Interviewer: The target is a diguanylate cyclase domain-containing protein from Rhodococcus, and the binder is a nanobody. Before we ask which surface it covers, here are the two chains, each numbered sequentially from its first residue.
Target sequence: MSSRPGVGDALVFLIVCPDTASVEEAITLATRITELQIGADSAGHELRFTASVGVAVAGPEETRETLIRRADAAMYHAKATGRGYAVAP
Starting nanobody sequence: EVQLLESGGGLVQAGDSLRLSCAASGRTYSIVSAGWFRQAPGKEREFVAAIRLFSGNTYYADSVKGRFTISRDNAKNTVYLQMNSLKPEDTAIYYCAASNFYSGTQIYAEDFYNYWGQGTQVTVSS

Predicted starting complex, target first:
Amino acid sequence: MSSRPGVGDALVFLIVCPDTASVEEAITLATRITELQIGADSAGHELRFTASVGVAVAGPEETRETLIRRADAAMYHAKATGRGYAVAP
Amino acid sequence: EVQLLESGGGLVQAGDSLRLSCAASGRTYSIVSAGWFRQAPGKEREFVAAIRLFSGNTYYADSVKGRFTISRDNAKNTVYLQMNSLKPEDTAIYYCAASNFYSGTQIYAEDFYNYWGQGTQVTVSS
């Protein structure tokens, strides 16, 4: 959890891939998401969003639940370290 | 789960060129950033160069700009450091490093990288 001023709303995303063939597309999407930085509050002032993304690629016979959990863990590591995205090992 | 192996180090004379290679094996699809660090005797390990493997964007320490070029061959899971106009001050152990993280600002820091090779010695004599 960050207590620093200037970090506003944090958005979190999970991207899961059924195999390695979709990894490059997932990385492209994760990069675009993490580069989002503009919005406005209700008073019209520019807001900066931080986004944290976790990406996971399914292993052989991996269940949907374990895949999502791995993506979630990667996202939390990226968020905890102030990084845009991580790909689950 | 990811292993990095450097090669190409050696002894050269000032002014010479040398190309280092870093081959990655294992779950290489998870690696999105790569870089080179170096450590001279008695000094802290320092950043040399980095590359974002999917965009190709490159980053360099000021001391090597214009002389060193980092590049990649994603099909071979290999990253290169072309070192031209070598100086005795470039003498160091060179380490390949890789990360499964993306950050707009942290690519220069050692703790951004979670996989490291064993290092390869580069010695530049005058």
Which part of the target does the nanobody cover?

Designer: It covers a patch built from helices, strands and the loops beside them. The helices offer the target's T20, V23, E24, I27, T31, T34 and E35 on one side and R70, H77, A78 and T81 on the other. The strands add V57 and the run from G84 to V87, and the loops add G82, R83, A88 and P89. So the patch is greasy in places, with exposed backbone and a few charges: acidic at E24 and E35, basic at R70 and R83. The binder reaches it with all three CDR loops, and CDR3 does the most. Both the structures and the effects on binding discussed here are computed predictions, not measurements.

Interviewer: Start in CDR1, with V32→L. What does this variant do?

Designer: It is predicted to be tolerated, ranking level with the starting design, which stays the best design so far. V32 packs against the target's I27 and Y85. L32 keeps both and also touches V87. Both side chains are greasy and similar in size, which probably explains the small effect.

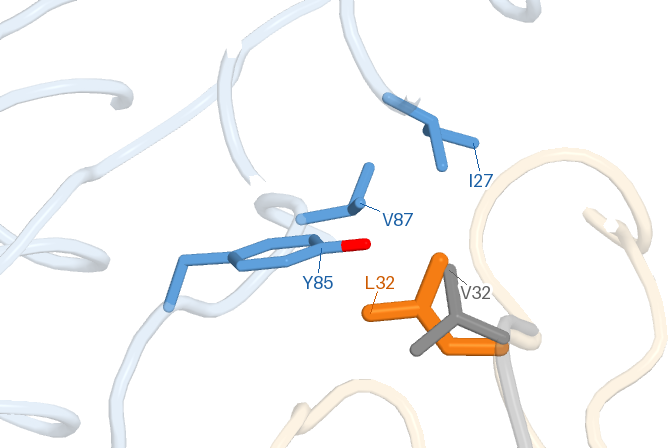
V32→L on the binder, with the old side chain in gray, the new one in orange and the target's I27, Y85 and V87 in blue. Here and below, any dashes link polar atoms that lie close in one sampled model; the discussion ignores those that don't recur across predictions.

Interviewer: Next is CDR2, where S55→F puts a large ring in place of a small polar side chain.

Designer: This variant ranks lower than the best design so far, so S55 stays. S55 has no steady contact with the target, whereas F55 packs against the target's I27 and T31. The added contacts don't explain the drop. Perhaps the bulk of the ring carries a cost that the contact list doesn't show.

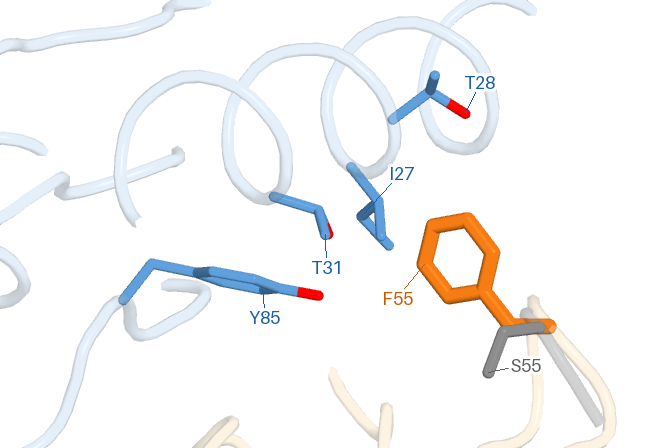
S55→F on the binder, beside the target's I27, T28, T31 and Y85.

Interviewer: Back to CDR1 for Y29→L. How does that compare?

Designer: Predicted affinity is lower, and Y29 is kept. The tyrosine lies against the target's T20, V23 and V57, while L29 holds on to T20 alone. Leucine is greasy too, but it is smaller and has no ring, so it likely covers less of this area.

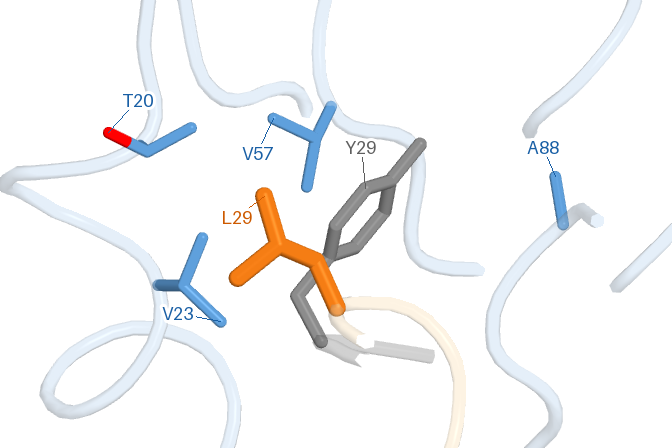
Y29→L on the binder, with the target's T20, V23, V57 and A88.

Interviewer: Now CDR3, and N100→S. Both side chains are polar, but serine is shorter.

Designer: The mutation is predicted to be highly damaging, and the best design so far is unchanged. N100 pairs with the target's V87 backbone to backbone, and its side chain also hydrogen-bonds to the backbone of V87. With S100 the model gives no reliable placement, so I can't say which of these bonds survive. Serine's shorter reach may be part of the problem.

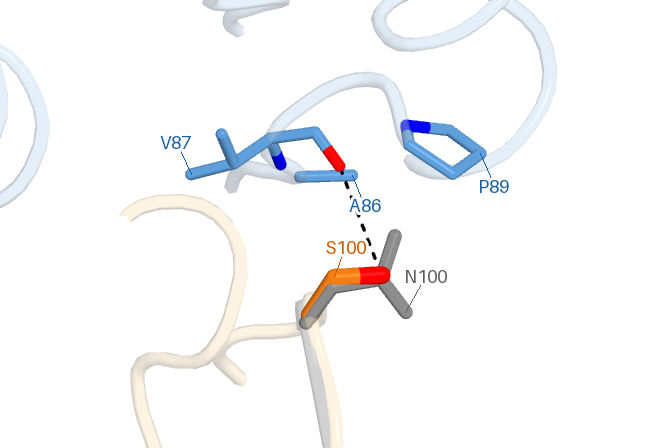
N100→S on the binder, near the target's A86, V87 and P89.

Interviewer: Further along CDR3, D111→F swaps an acid for an aromatic ring.

Designer: It is expected to hurt, so D111 remains. D111 uses its own backbone, not its acidic side chain, to hydrogen-bond to the target's R83. The position of F111 isn't predicted with confidence. A bulky, greasy ring may simply fit poorly here.

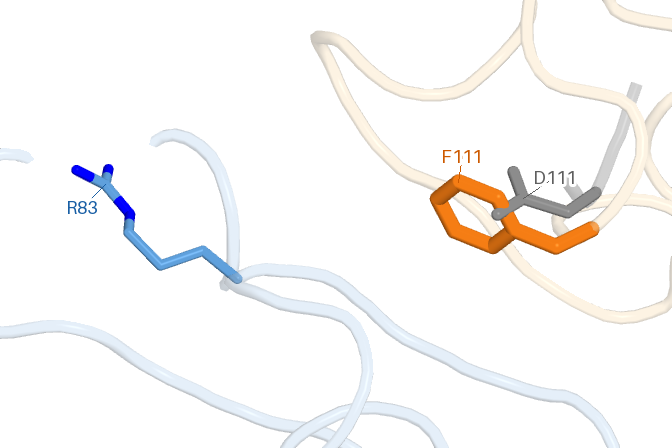
D111→F on the binder, with the target's R83.

Interviewer: What about Y29→N, a small polar side chain at a CDR1 position we have already discussed?

Designer: This variant ranks worse than the best design so far and isn't carried forward. In place of the tyrosine's packing on the target's T20, V23 and V57, N29 makes only faint contact with those residues and V87. Elsewhere, the binder's F101 loses its contact with the target's A78. Asparagine is small and polar, so it probably makes a weak substitute for a broad ring.

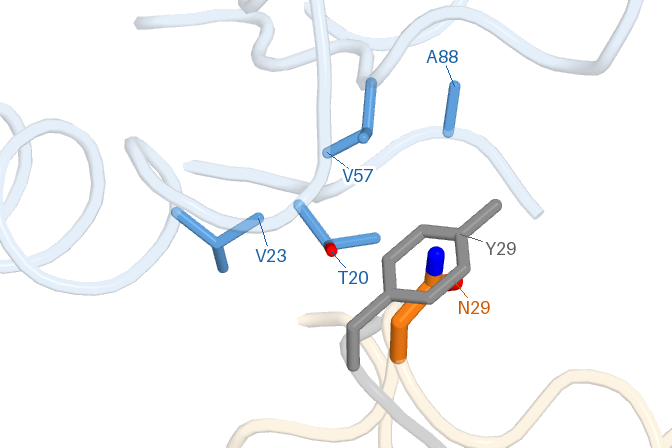
Y29→N on the binder, with the target's T20, V23, V57 and A88.

Interviewer: Y102→M replaces a CDR3 tyrosine with a flexible, greasy side chain.

Designer: Predicted affinity is much lower, and Y102 stays. This tyrosine does several jobs: it packs on the target's T31 and Y85, hydrogen-bonds to E35, and pairs through its backbone with G84 and Y85. M102 has no dependable modelled position. Methionine has neither a ring nor a hydroxyl, so it can't replace the side chain's polar contact with E35.

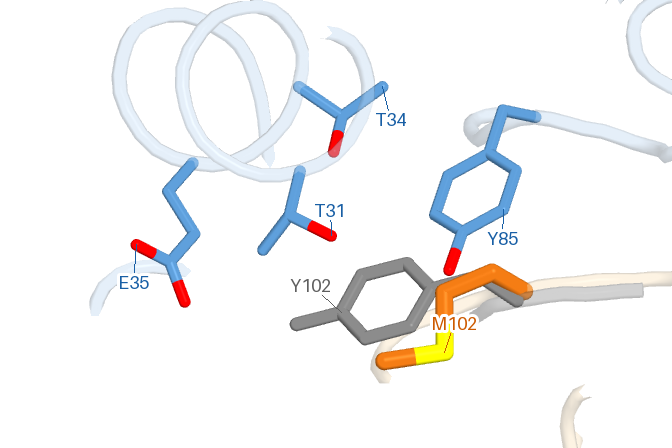
Y102→M on the binder, facing the target's T31, T34, E35 and Y85.

Interviewer: And F112→V, near the end of CDR3?

Designer: It ranks far lower than the best design so far, which keeps F112. The phenylalanine packs on the target's R83. The model is unsure where V112 goes. Valine is much smaller and not aromatic, so it likely offers the arginine too little surface.

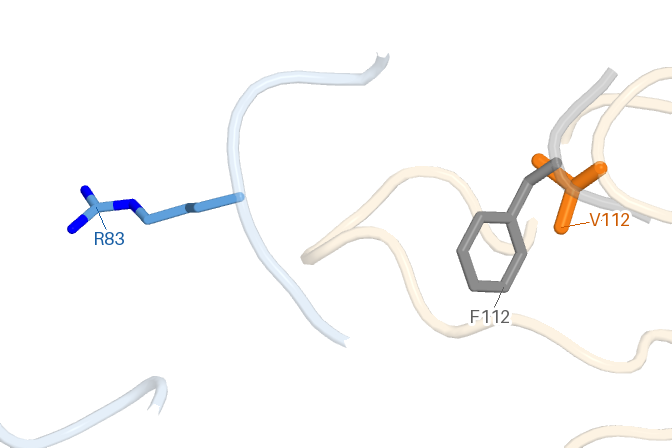
F112→V on the binder, beside the target's R83.

Interviewer: S103→K adds a long, positively charged side chain to CDR3.

Designer: That is predicted to be severely damaging, and S103 is retained. The serine sits against the target's R83. K103 has no trustworthy placement, but a positive charge brought close to an arginine would be expected to meet repulsion.

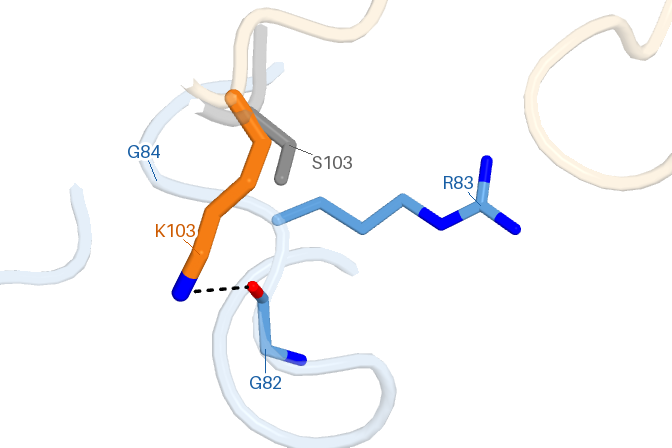
S103→K on the binder, near the target's G82, R83 and G84.

Interviewer: N100→W returns to the CDR3 asparagine, this time with a very large side chain.

Designer: The variant ranks far worse, so N100 stays in the best design so far. Again the asparagine's bonds to the backbone of the target's V87 are at stake, and W100 isn't placed with confidence. Serine is smaller than asparagine and tryptophan much larger, yet both are predicted to do badly. That suggests the position needs asparagine's particular size and polarity.

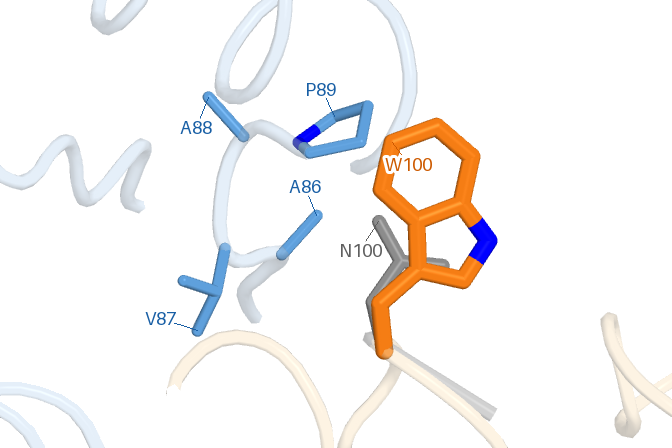
N100→W on the binder, with the target's A86, V87, A88 and P89.

Interviewer: F101→Y only adds a hydroxyl to a CDR3 ring. Does it matter?

Designer: It is expected to hurt, and F101 is kept. Both side chains pack on the target's H77, A78, R83 and A86, so the contacts don't account for the lower rank. The added hydroxyl may be poorly accommodated, but that is only a guess.

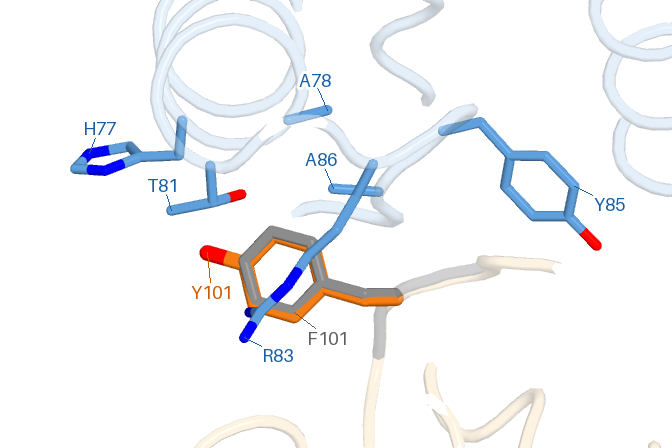
F101→Y on the binder, with the target's H77, A78, T81, R83, Y85 and A86.

Interviewer: G104→K puts a long, charged side chain where CDR3 has none.

Designer: Predicted affinity is higher, and this variant becomes the best design so far. G104 has no steady contact with the target, while K104 packs against E35. Opposite charges probably favor this pairing.

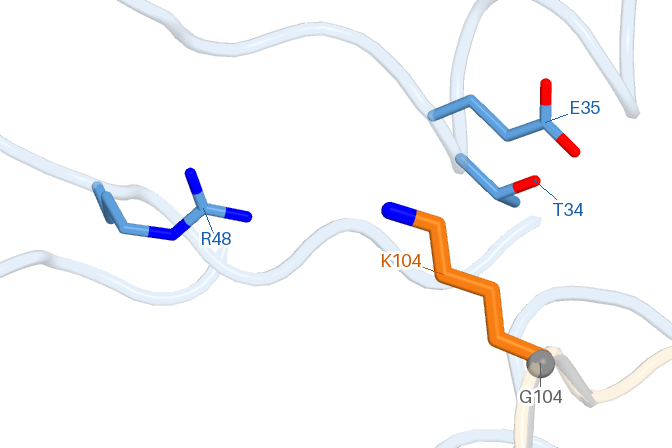
G104→K on the binder, with the target's T34, E35 and R48.

Interviewer: With K104 in place, F54→Y adds a hydroxyl in CDR2.

Designer: The mutation is predicted to be advantageous and is carried forward alongside K104. F54 packs on the target's E24 and I27. Y54 keeps both and adds V23, although the binder's V32 loses its contact with I27. A tyrosine can lie on greasy residues and still tolerate a polar, charged neighbor such as E24, which may be why it suits this spot.

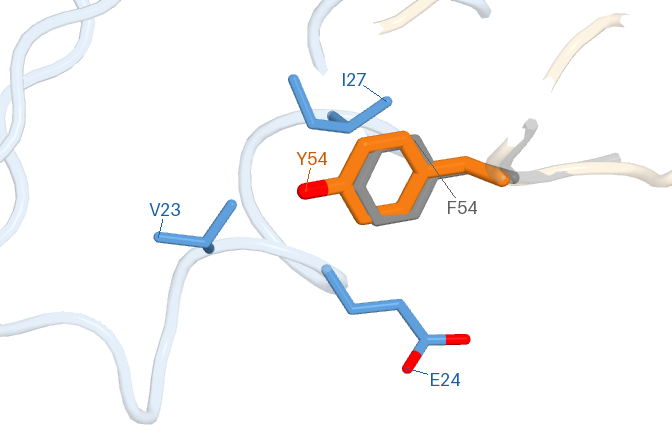
F54→Y on the binder, with the target's V23, E24 and I27.

Interviewer: S103→Q is next, longer than serine but uncharged.

Designer: It ranks lower than the best design so far, and S103 stays. Q103 still packs on the target's R83 and gains a side-chain hydrogen bond to the backbone of G82. Meanwhile the binder's Q106 loses its own bond to G82, along with its hydrogen bond to R83 and its packing there. The longer side chain seems to displace a useful neighbor.

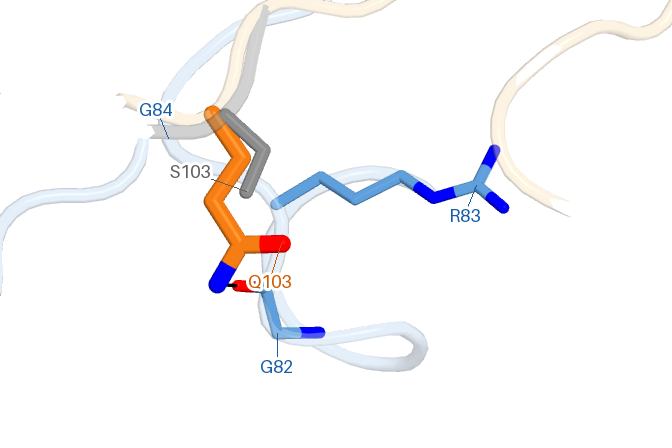
S103→Q on the binder, near the target's G82, R83 and G84.

Interviewer: In CDR1, S30→I exchanges a small polar side chain for a greasy one.

Designer: Its predicted effect is neutral, so S30 is kept. S30 touches the target's V87; I30 touches V87 and P89, and the binder's V32 regains I27. Those extra contacts bring no clear predicted gain, and the contact list doesn't say why.

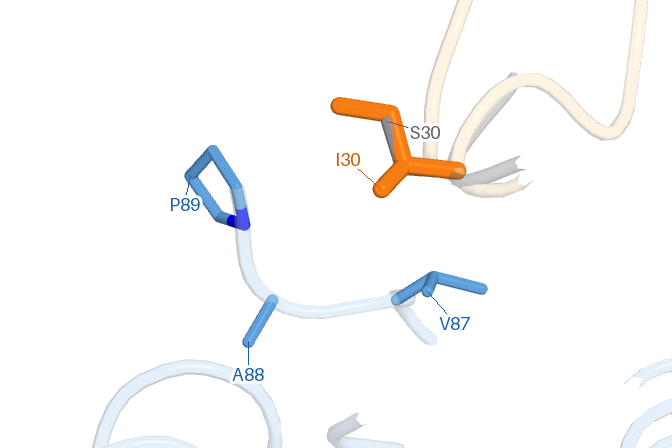
S30→I on the binder, with the target's V87, A88 and P89.

Interviewer: Y29→F removes only the hydroxyl from that CDR1 tyrosine.

Designer: This one is predicted to be tolerated, ranking about even, and the best design so far keeps Y29. F29 packs on the same target residues, T20, V23 and V57. The ring, rather than the hydroxyl, seems to do most of the work.

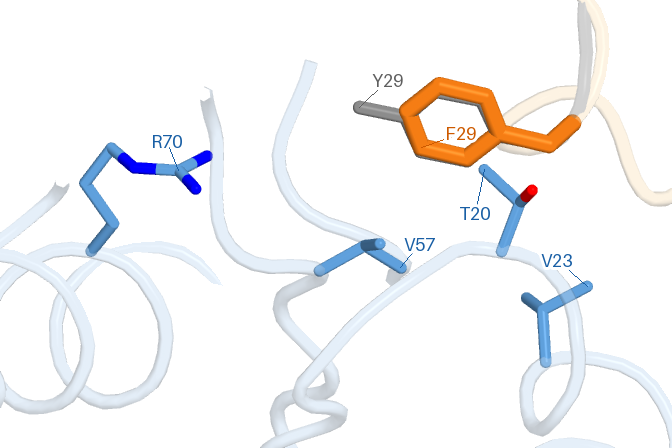
Y29→F on the binder, with the target's T20, V23, V57 and R70.

Interviewer: D111→N removes the negative charge but keeps the size.

Designer: Predicted affinity is about the same, and D111 remains. The hydrogen bond from the binder's backbone to the target's R83 is present with either residue. The acid's charge therefore appears to matter little here.

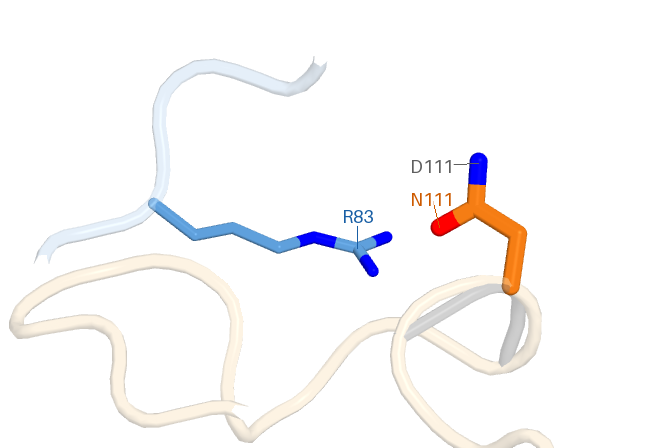
D111→N on the binder, with the target's R83.

Interviewer: S30→Y brings an aromatic ring to CDR1.

Designer: It ranks higher, and Y30 joins K104 and Y54 in the best design so far. Y30 packs on the target's V87 and P89, where S30 reaches only V87, and V32 again touches I27. I30 shows the same contacts without the gain, so they can't be the whole story. The aromatic ring may suit the proline better than a branched greasy chain does.

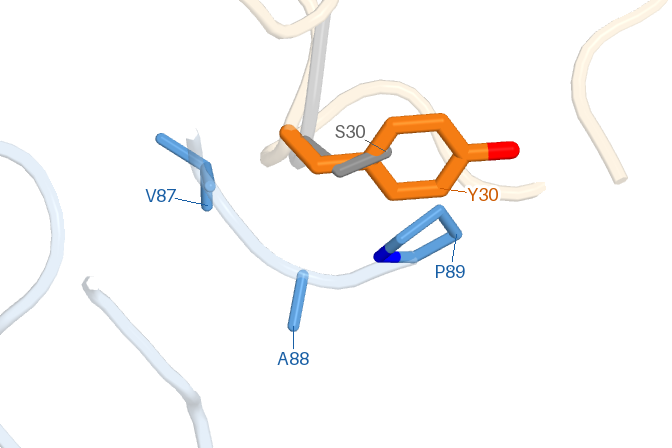
S30→Y on the binder, with the target's V87, A88 and P89.

Interviewer: F101→Y again, now with Y30, Y54 and K104 present?

Designer: Here it is predicted to be neutral, and F101 stays. The contacts with the target's H77, A78, R83 and A86 are unchanged, as they were earlier. The penalty seen in the starting design doesn't reappear, and the contacts don't show why.

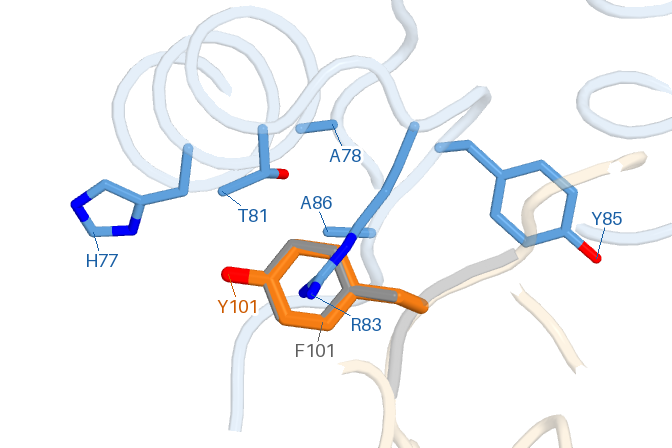
F101→Y on the binder in the later background, with the target's H77, A78, T81, R83, Y85 and A86.

Interviewer: Which design ends up best overall?

Designer: The one carrying S30→Y/F54→Y/G104→K, which ranks far better than the starting design. Each of the three ranks higher when added on its own to the best design at that point. In the final model, K104 also hydrogen-bonds through its side chain to the backbone of the target's T34.
Final nanobody sequence: EVQLLESGGGLVQAGDSLRLSCAASGRTYYIVSAGWFRQAPGKEREFVAAIRLYSGNTYYADSVKGRFTISRDNAKNTVYLQMNSLKPEDTAIYYCAASNFYSKTQIYAEDFYNYWGQGTQVTVSS

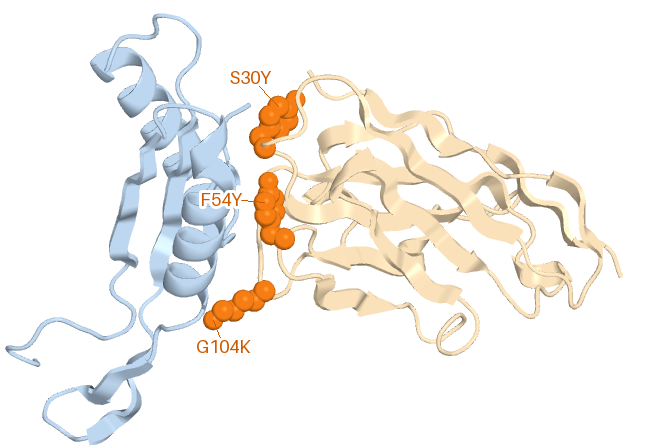
The whole final complex, with the target in pale blue, the nanobody in pale orange and the changed side chains at positions 30, 54 and 104 as orange spheres.

Interviewer: So what does this target want from a binder?

Designer: The predictions favor a CDR3 that holds the target's strand edge and R83. N100 should stay, since both a smaller and a larger replacement rank far lower. Y102 combines packing, a hydrogen bond to E35 and backbone pairing, and methionine is no substitute. F112 should keep its ring against R83. Position 103 favors a small, uncharged side chain: lysine does very badly and glutamine does worse than serine. Position 111 accepts aspartate or asparagine but not phenylalanine. At 101, phenylalanine is the safer choice, because tyrosine's effect varies with the background.

Around that core, the predictions favor a positive side chain at 104, facing E35. They also favor an aromatic ring at 29, where tyrosine and phenylalanine are equivalent but leucine and asparagine fall short. Tyrosine is preferred at 30 and 54, while 32 takes either valine or leucine. What to avoid is positive charge at 103, beside R83, and a bulky ring at 55. More contacts alone are no guarantee: F55 and I30 both add some without a predicted benefit.